# Substitutions in a minibinder against a DUF1971 domain-containing protein

The binder covers a patch of the DUF1971 domain-containing protein where strands, loops and a short helix come together. Aromatic and aliphatic side chains share this surface with charged residues and exposed backbone.

Target sequence: MRNVLPDGVEKYAESPLFSEQTVPEKLISEHDLKAGVWGKLCVIDGTLEYHIPGGSHRSQLLKAGEYVVIEPQQVHFVKPVRNVQFKVEFYR

Starting design, a helical minibinder of 64 residues: RSEAERALENFRRFAEHMHDDFLERFYRELRRSRSPRRVWRRYRRASRELAGFEPTIEAWLDEQ

This is the structural model for those sequences.
Amino acid sequence: MRNVLPDGVEKYAESPLFSEQTVPEKLISEHDLKAGVWGKLCVIDGTLEYHIPGGSHRSQLLKAGEYVVIEPQQVHFVKPVRNVQFKVEFYR
Amino acid sequence: RSEAERALENFRRFAEHMHDDFLERFYRELRRSRSPRRVWRRYRRASRELAGFEPTIEAWLDEQ
């Protein structure tokens, strides 16, 4: 999975902290970010799976302090695993 | 701009960047309503999608 933001992007927004109980259904379903918008999925506590579906489906388990970079227009979803708290930061 | 207004703007950006028509509709109804707490009560009962945003929405409502 990608874990490096491209040079020149800056954080400009972030989600609230989500838990397993408050994660929006949109994030658990296949979705993407708008063109030009980068995400940083940050796990604060517990564990979460990050999934890129498709013919060569990829997944990564993320633990507290770990993150993954979400590319613009990359279809993905998350799956809470164990008492997760996480947020998404937005860059452009 | 207040901290609560800034947080609601982050909510709007989340909805936009995620292509979330439901959240965008809620945001528009909330902002245009003469009774935004009534809008919130209606939507909160109907959707888990808003659970994670409850502190944001409530803080903004308290400033209205």

The binder approaches mainly through helix 1 and helix 4. All structures and outcomes here are computed, and none has been confirmed by experiment.

## F53M

F53M is predicted to reduce binding sharply. In helix 4 of the binder, Phe53 rests against the target's Pro16 and Phe18, whereas the methionine variant has no reliable placement. A flexible thioether probably cannot replace a flat face against these rings, and the starting design stays.

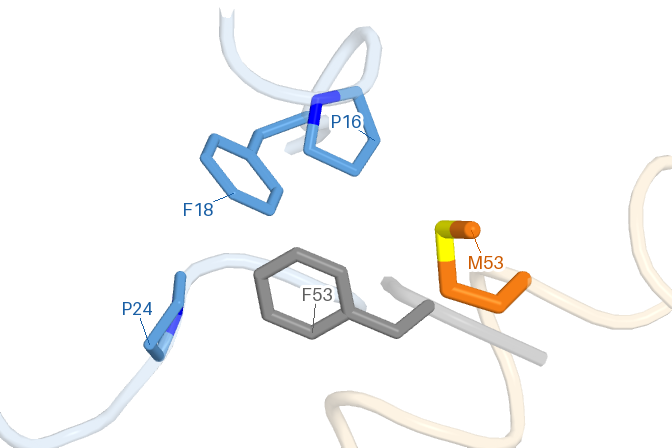
F53M, with the old side chain in gray, the new one in orange, and target Pro16, Phe18 and Pro24 in blue. These views use one predicted model apiece and draw its polar contacts as dashes; the text goes by what most predictions agree on, which may be fewer bonds.

## E49Q

E49Q looks like a wash in the prediction and is not kept. The binder's Glu49 lies against target Pro24 and Glu25 and hydrogen-bonds to the backbone of Glu25 and Lys26. Glutamine keeps only the packing with Glu25, while binder Phe14 picks up Pro24. The charge seems dispensable.

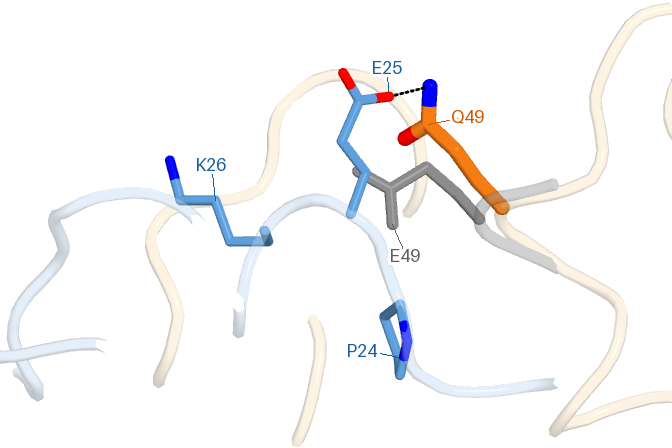
E49Q beside target Pro24, Glu25 and Lys26.

## R13H

With R13H, modelled binding strengthens. Arg13, in binder helix 1, touches target Tyr12 and Ala13 and hydrogen-bonds to the Tyr12 backbone, but it sits near the target's Arg92. Histidine keeps the packing without the hydrogen bond, so relief of charge repulsion may explain the gain. Elsewhere, binder Asn10 gains contact with target Ala13, and binder Glu16 stops packing against target Lys34. This variant becomes the running best.

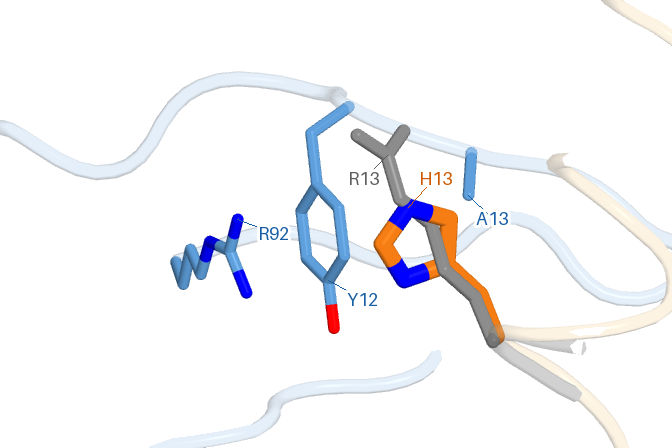
R13H near target Tyr12, Ala13 and Arg92.

## F14D

F14D is expected to weaken binding severely. From helix 1, the binder's Phe14 nestles among target Ser15, Phe18, Pro24, Leu27 and Phe90. Aspartate yields no convincing complex, probably because burying a carboxylate in this greasy site is costly.

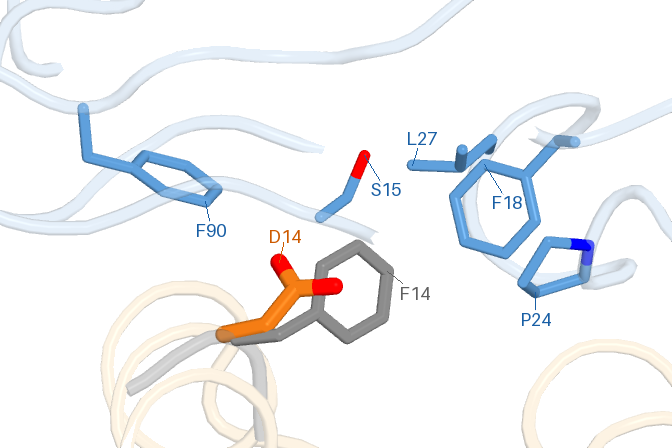
F14D, overlaid on the earlier design's pose, among target Ser15, Phe18, Pro24, Leu27 and Phe90.

## M18S

Next to the running best, the M18S variant is predicted to bind about equally well. Met18, at the end of binder helix 1, contacts target Lys26, Leu27, His31 and Leu33. Serine retains only the backbone hydrogen bond to Lys26, suggesting that methionine's packing adds little. Methionine stays.

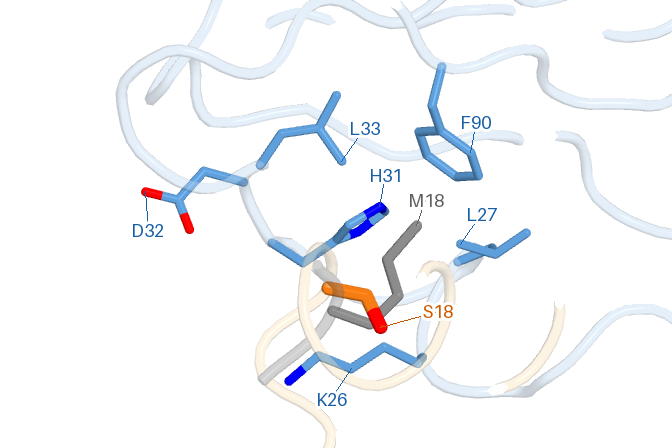
M18S with target Lys26, Leu27, His31 and Leu33.

## R48Y

The predicted call on R48Y is a large loss of binding. In the running best, Arg48 of helix 4 hydrogen-bonds to the backbone of target Gln21 and Val23. With tyrosine, the binder's position becomes uncertain. A phenol presumably cannot reproduce the way a guanidinium engages neighbouring carbonyls.

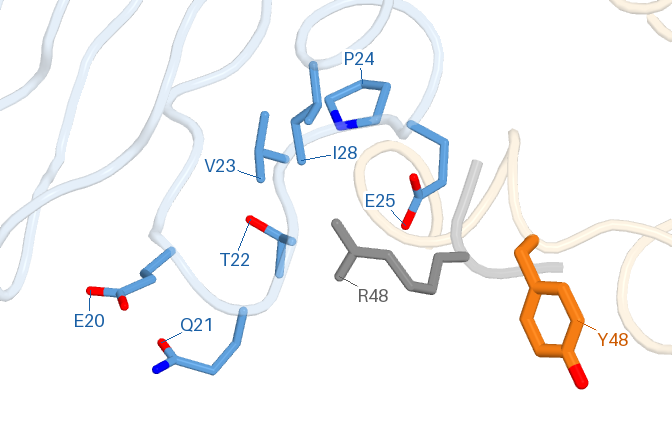
R48Y beside target Gln21, Thr22 and Val23.

## E58Q

Honestly, E58Q makes no real difference to the prediction. Neither glutamate nor glutamine at this helix 4 position makes lasting contact with the target, and the substitution is dropped.

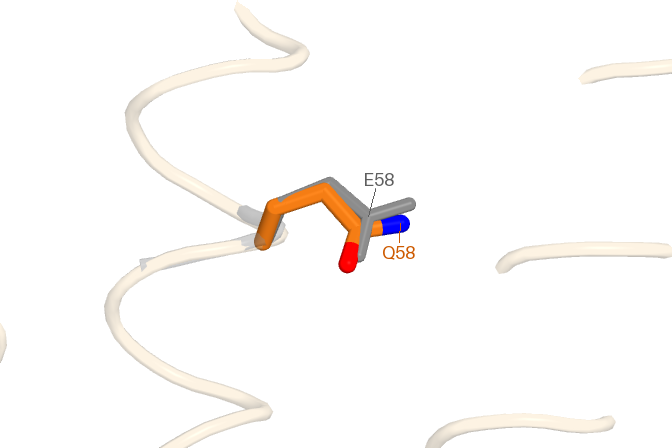
E58Q, with no target residue near enough to be drawn.

## F14R

When F14R is applied, computed binding weakens drastically. The binder loses the ring that lay among target Phe18, Leu27 and Phe90, and no dependable arrangement emerges. Together with aspartate, this suggests that the site rejects charge of either sign.

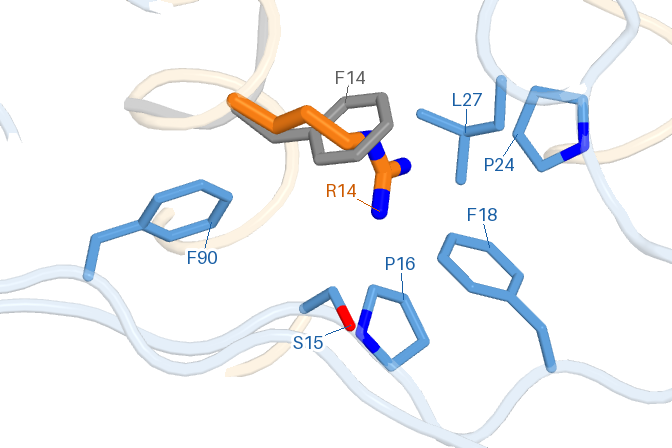
F14R among target Phe18, Pro24, Leu27 and Phe90.

## R48P

R48P is expected to weaken binding greatly. Proline offers no hydrogen bonds to the target's Gln21 and Val23 backbone and makes no stable contact. Its binder neighbours also let go, Glu49 of target Glu25 and Ala51 of target Thr22, so proline may distort helix 4. A new salt bridge from binder Glu16 to target Lys34 does not compensate.

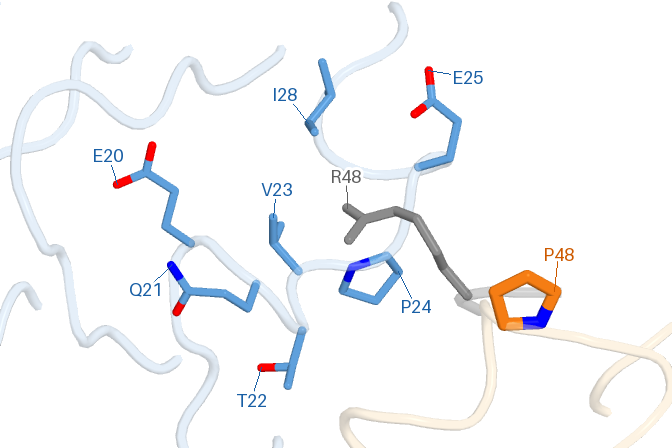
R48P near target Gln21, Thr22, Val23 and Glu25.

## F53M with His13 present

Compared with the running best, which carries R13H, the F53M variant binds far worse in the model. Removing the ring from target Pro16 and Phe18 again leaves the complex ill-defined, so the change in helix 1 offers no rescue.

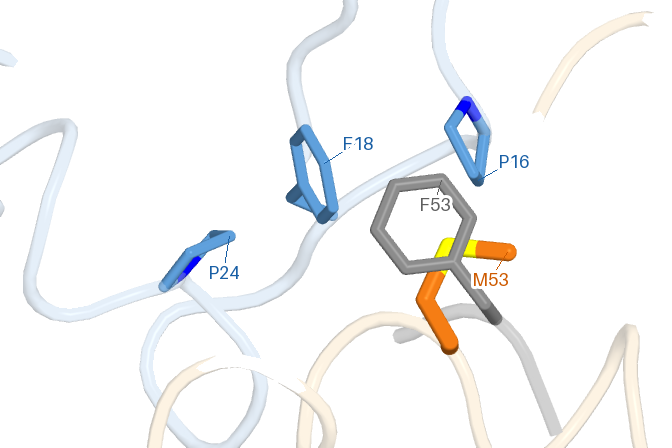
F53M beside target Pro16, Phe18 and Pro24.

## F53L

For F53L, the prediction is much reduced binding. Leucine is hydrophobic too, yet it gives no trustworthy placement where phenylalanine met target Pro16 and Phe18. Aromatic shape appears to matter beyond greasiness.

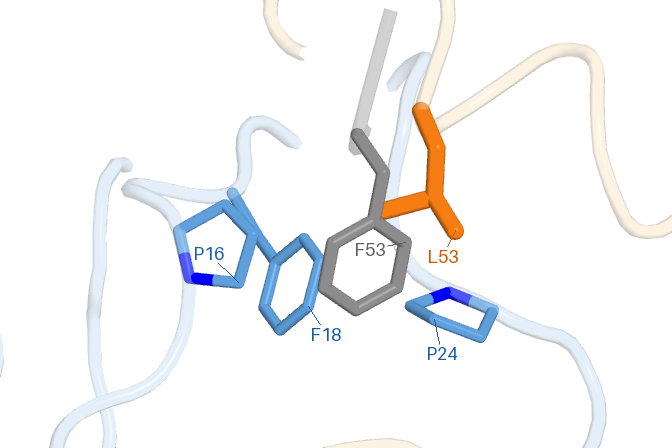
F53L next to target Pro16, Phe18 and Pro24.

## N10K

N10K looks like a step backward in the model. Asn10, in binder helix 1, touches target Ala13, whereas lysine runs along Glu14, Ser15 and Pro16 and forms a salt bridge with Glu14. Binder Phe53 also gains target Pro24. However, the binder's His13, Phe14 and Arg48 lose contacts with target Tyr12, Phe90 and Gln21 respectively, which may outweigh those additions.

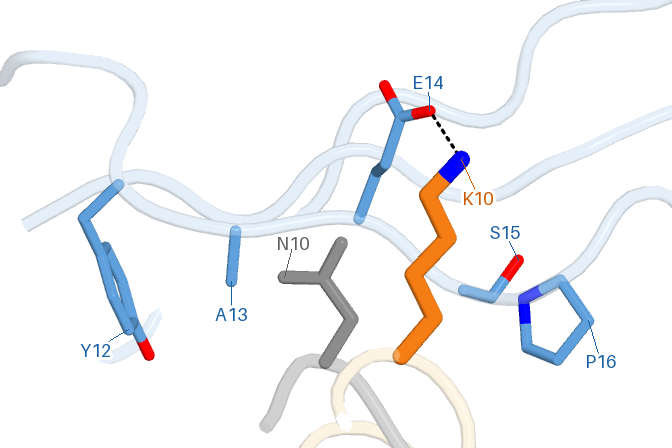
N10K along the target stretch from Tyr12 to Pro16.

## M18Q

With M18Q, predicted binding persists essentially unchanged. Glutamine keeps the backbone hydrogen bond to target Lys26 and trades methionine's packing for a hydrogen bond to target His31. The position again tolerates a polar residue, but the running best stays.

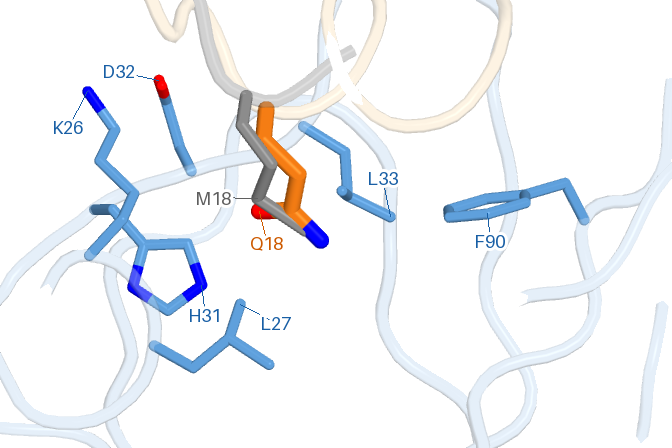
M18Q near target Lys26, Leu27, His31 and Leu33.

## M18H

M18H is expected to improve binding. Histidine preserves the backbone hydrogen bond to target Lys26 and the packing with Lys26, Leu27 and Leu33, while exchanging target His31 for Phe90. Methionine, serine and glutamine all miss Phe90, so this ring-to-ring contact is a plausible source of the gain. M18H joins R13H in the running best.

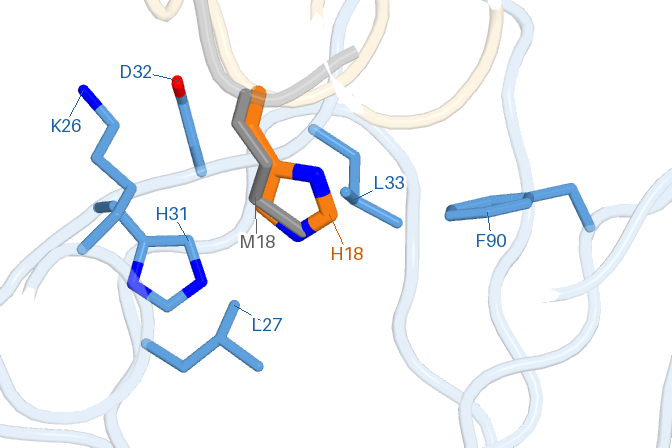
M18H among target Lys26, Leu27, His31, Leu33 and Phe90.

## F53R

Against the running best, the F53R variant is predicted to bind far worse. Phenylalanine's fit on target Pro16 and Phe18 gives way to an uncertain complex. A long, charged side chain is probably a poor partner for these nonpolar rings.

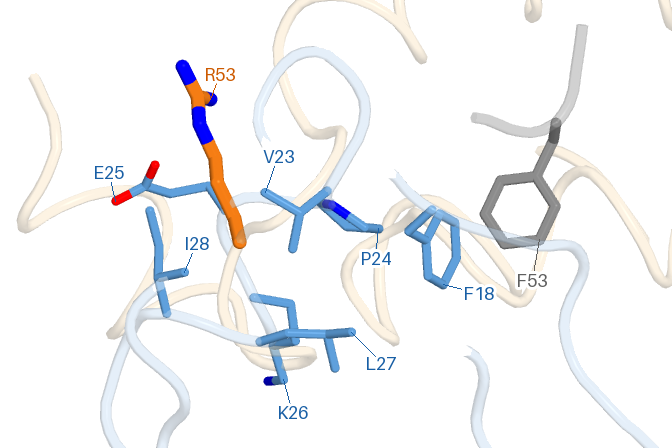
F53R, superposed on the earlier design's pose, near target Phe18, Pro24 and Leu27.

## H17D

The computed verdict on H17D is enhanced binding. Like histidine at this helix 1 position, aspartate hydrogen-bonds to target Tyr12, lies against Tyr12, Val37 and Phe90, and pairs backbone to backbone with Lys34. These unchanged contacts do not explain the gain, though a negative charge may suit the target's nearby Lys34 and Arg92. Elsewhere, binder Asn10 gains a hydrogen bond to the target's Glu14 backbone, and binder His18 loses its packing with target Lys26. H17D is carried forward.

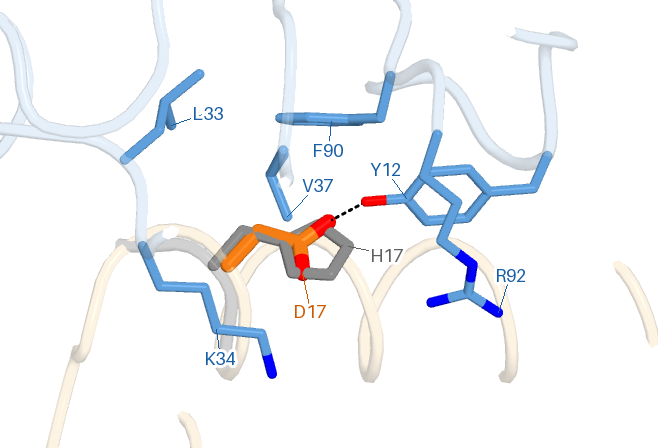
H17D with target Tyr12, Lys34, Val37, Phe90 and Arg92.

## F53D

Once F53D is applied, modelled binding falls steeply. Aspartate is short and charged, seemingly ill-suited to covering target Pro16 and Phe18 as phenylalanine does, and the binder cannot be placed with any certainty.

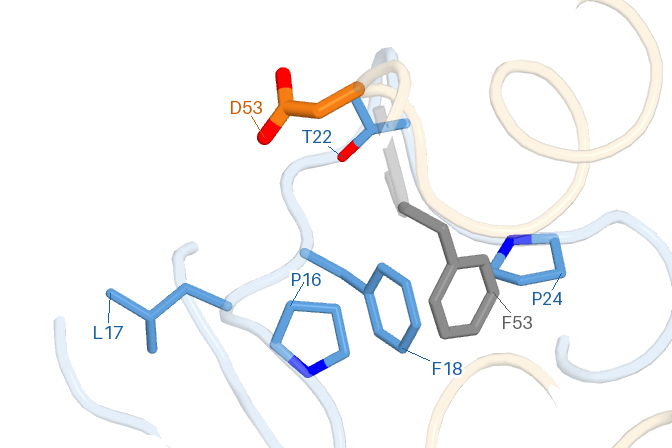
F53D, overlaid on the earlier design's pose, beside target Pro16, Phe18 and Pro24.

## D17E

D17E is expected to leave binding about as it is. Glutamate keeps aspartate's contacts and reaches far enough to form salt bridges with target Lys34 and Arg92. The cost of desolvating and ordering these side chains may cancel the benefit. Aspartate stays.

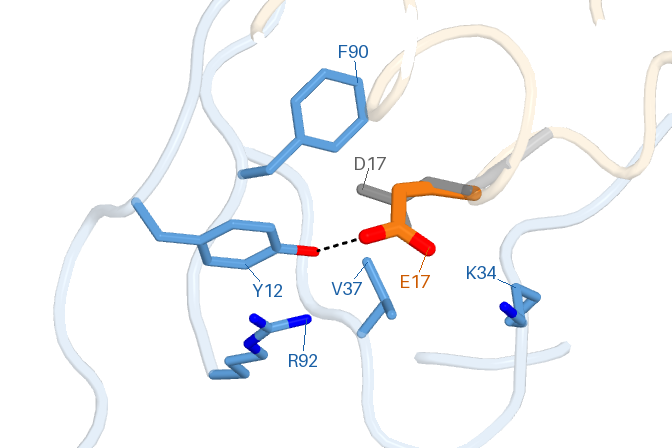
D17E among target Tyr12, Lys34, Val37, Phe90 and Arg92.

## R13H/H17D/M18H

The best design overall is R13H/H17D/M18H. It is predicted to bind far better than the starting design, and its interface is modelled with confidence.

Final sequence: RSEAERALENFRHFAEDHHDDFLERFYRELRRSRSPRRVWRRYRRASRELAGFEPTIEAWLDEQ

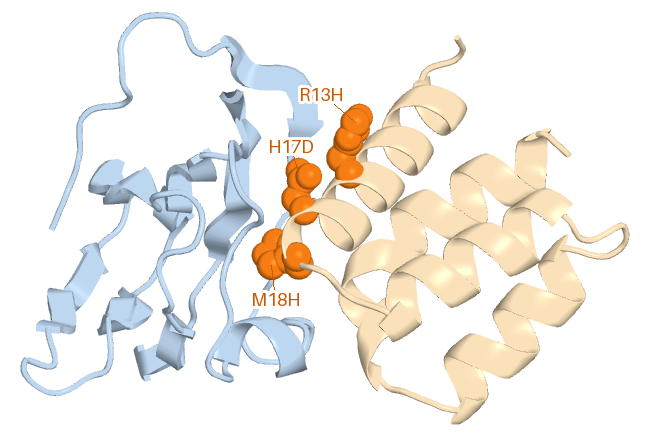
The whole final complex, with the target in pale blue, the binder in pale orange and the R13H/H17D/M18H side chains as orange spheres.

## What this target wants from a binder

The predictions favor phenylalanine at binder positions 14 and 53, the first among target Phe18, Pro24, Leu27 and Phe90 and the second against Pro16 and Phe18. They also favor arginine at binder position 48, donating to the target backbone at Gln21. Every replacement tried at these anchors carries a large predicted penalty.

The room for improvement shows up in binder helix 1. The predictions prefer histidine to arginine at position 13, near target Arg92, an acidic residue of either length at 17, and histidine at 18, where its ring reaches target Phe90. Binder positions 49 and 58 tolerate glutamine without benefit.

The choices to avoid in the binder are charge at 14 or 53, methionine or leucine at 53, tyrosine or proline at 48, and lysine at 10. An added salt bridge is no guarantee of better predicted binding, particularly when established contacts are lost along the way.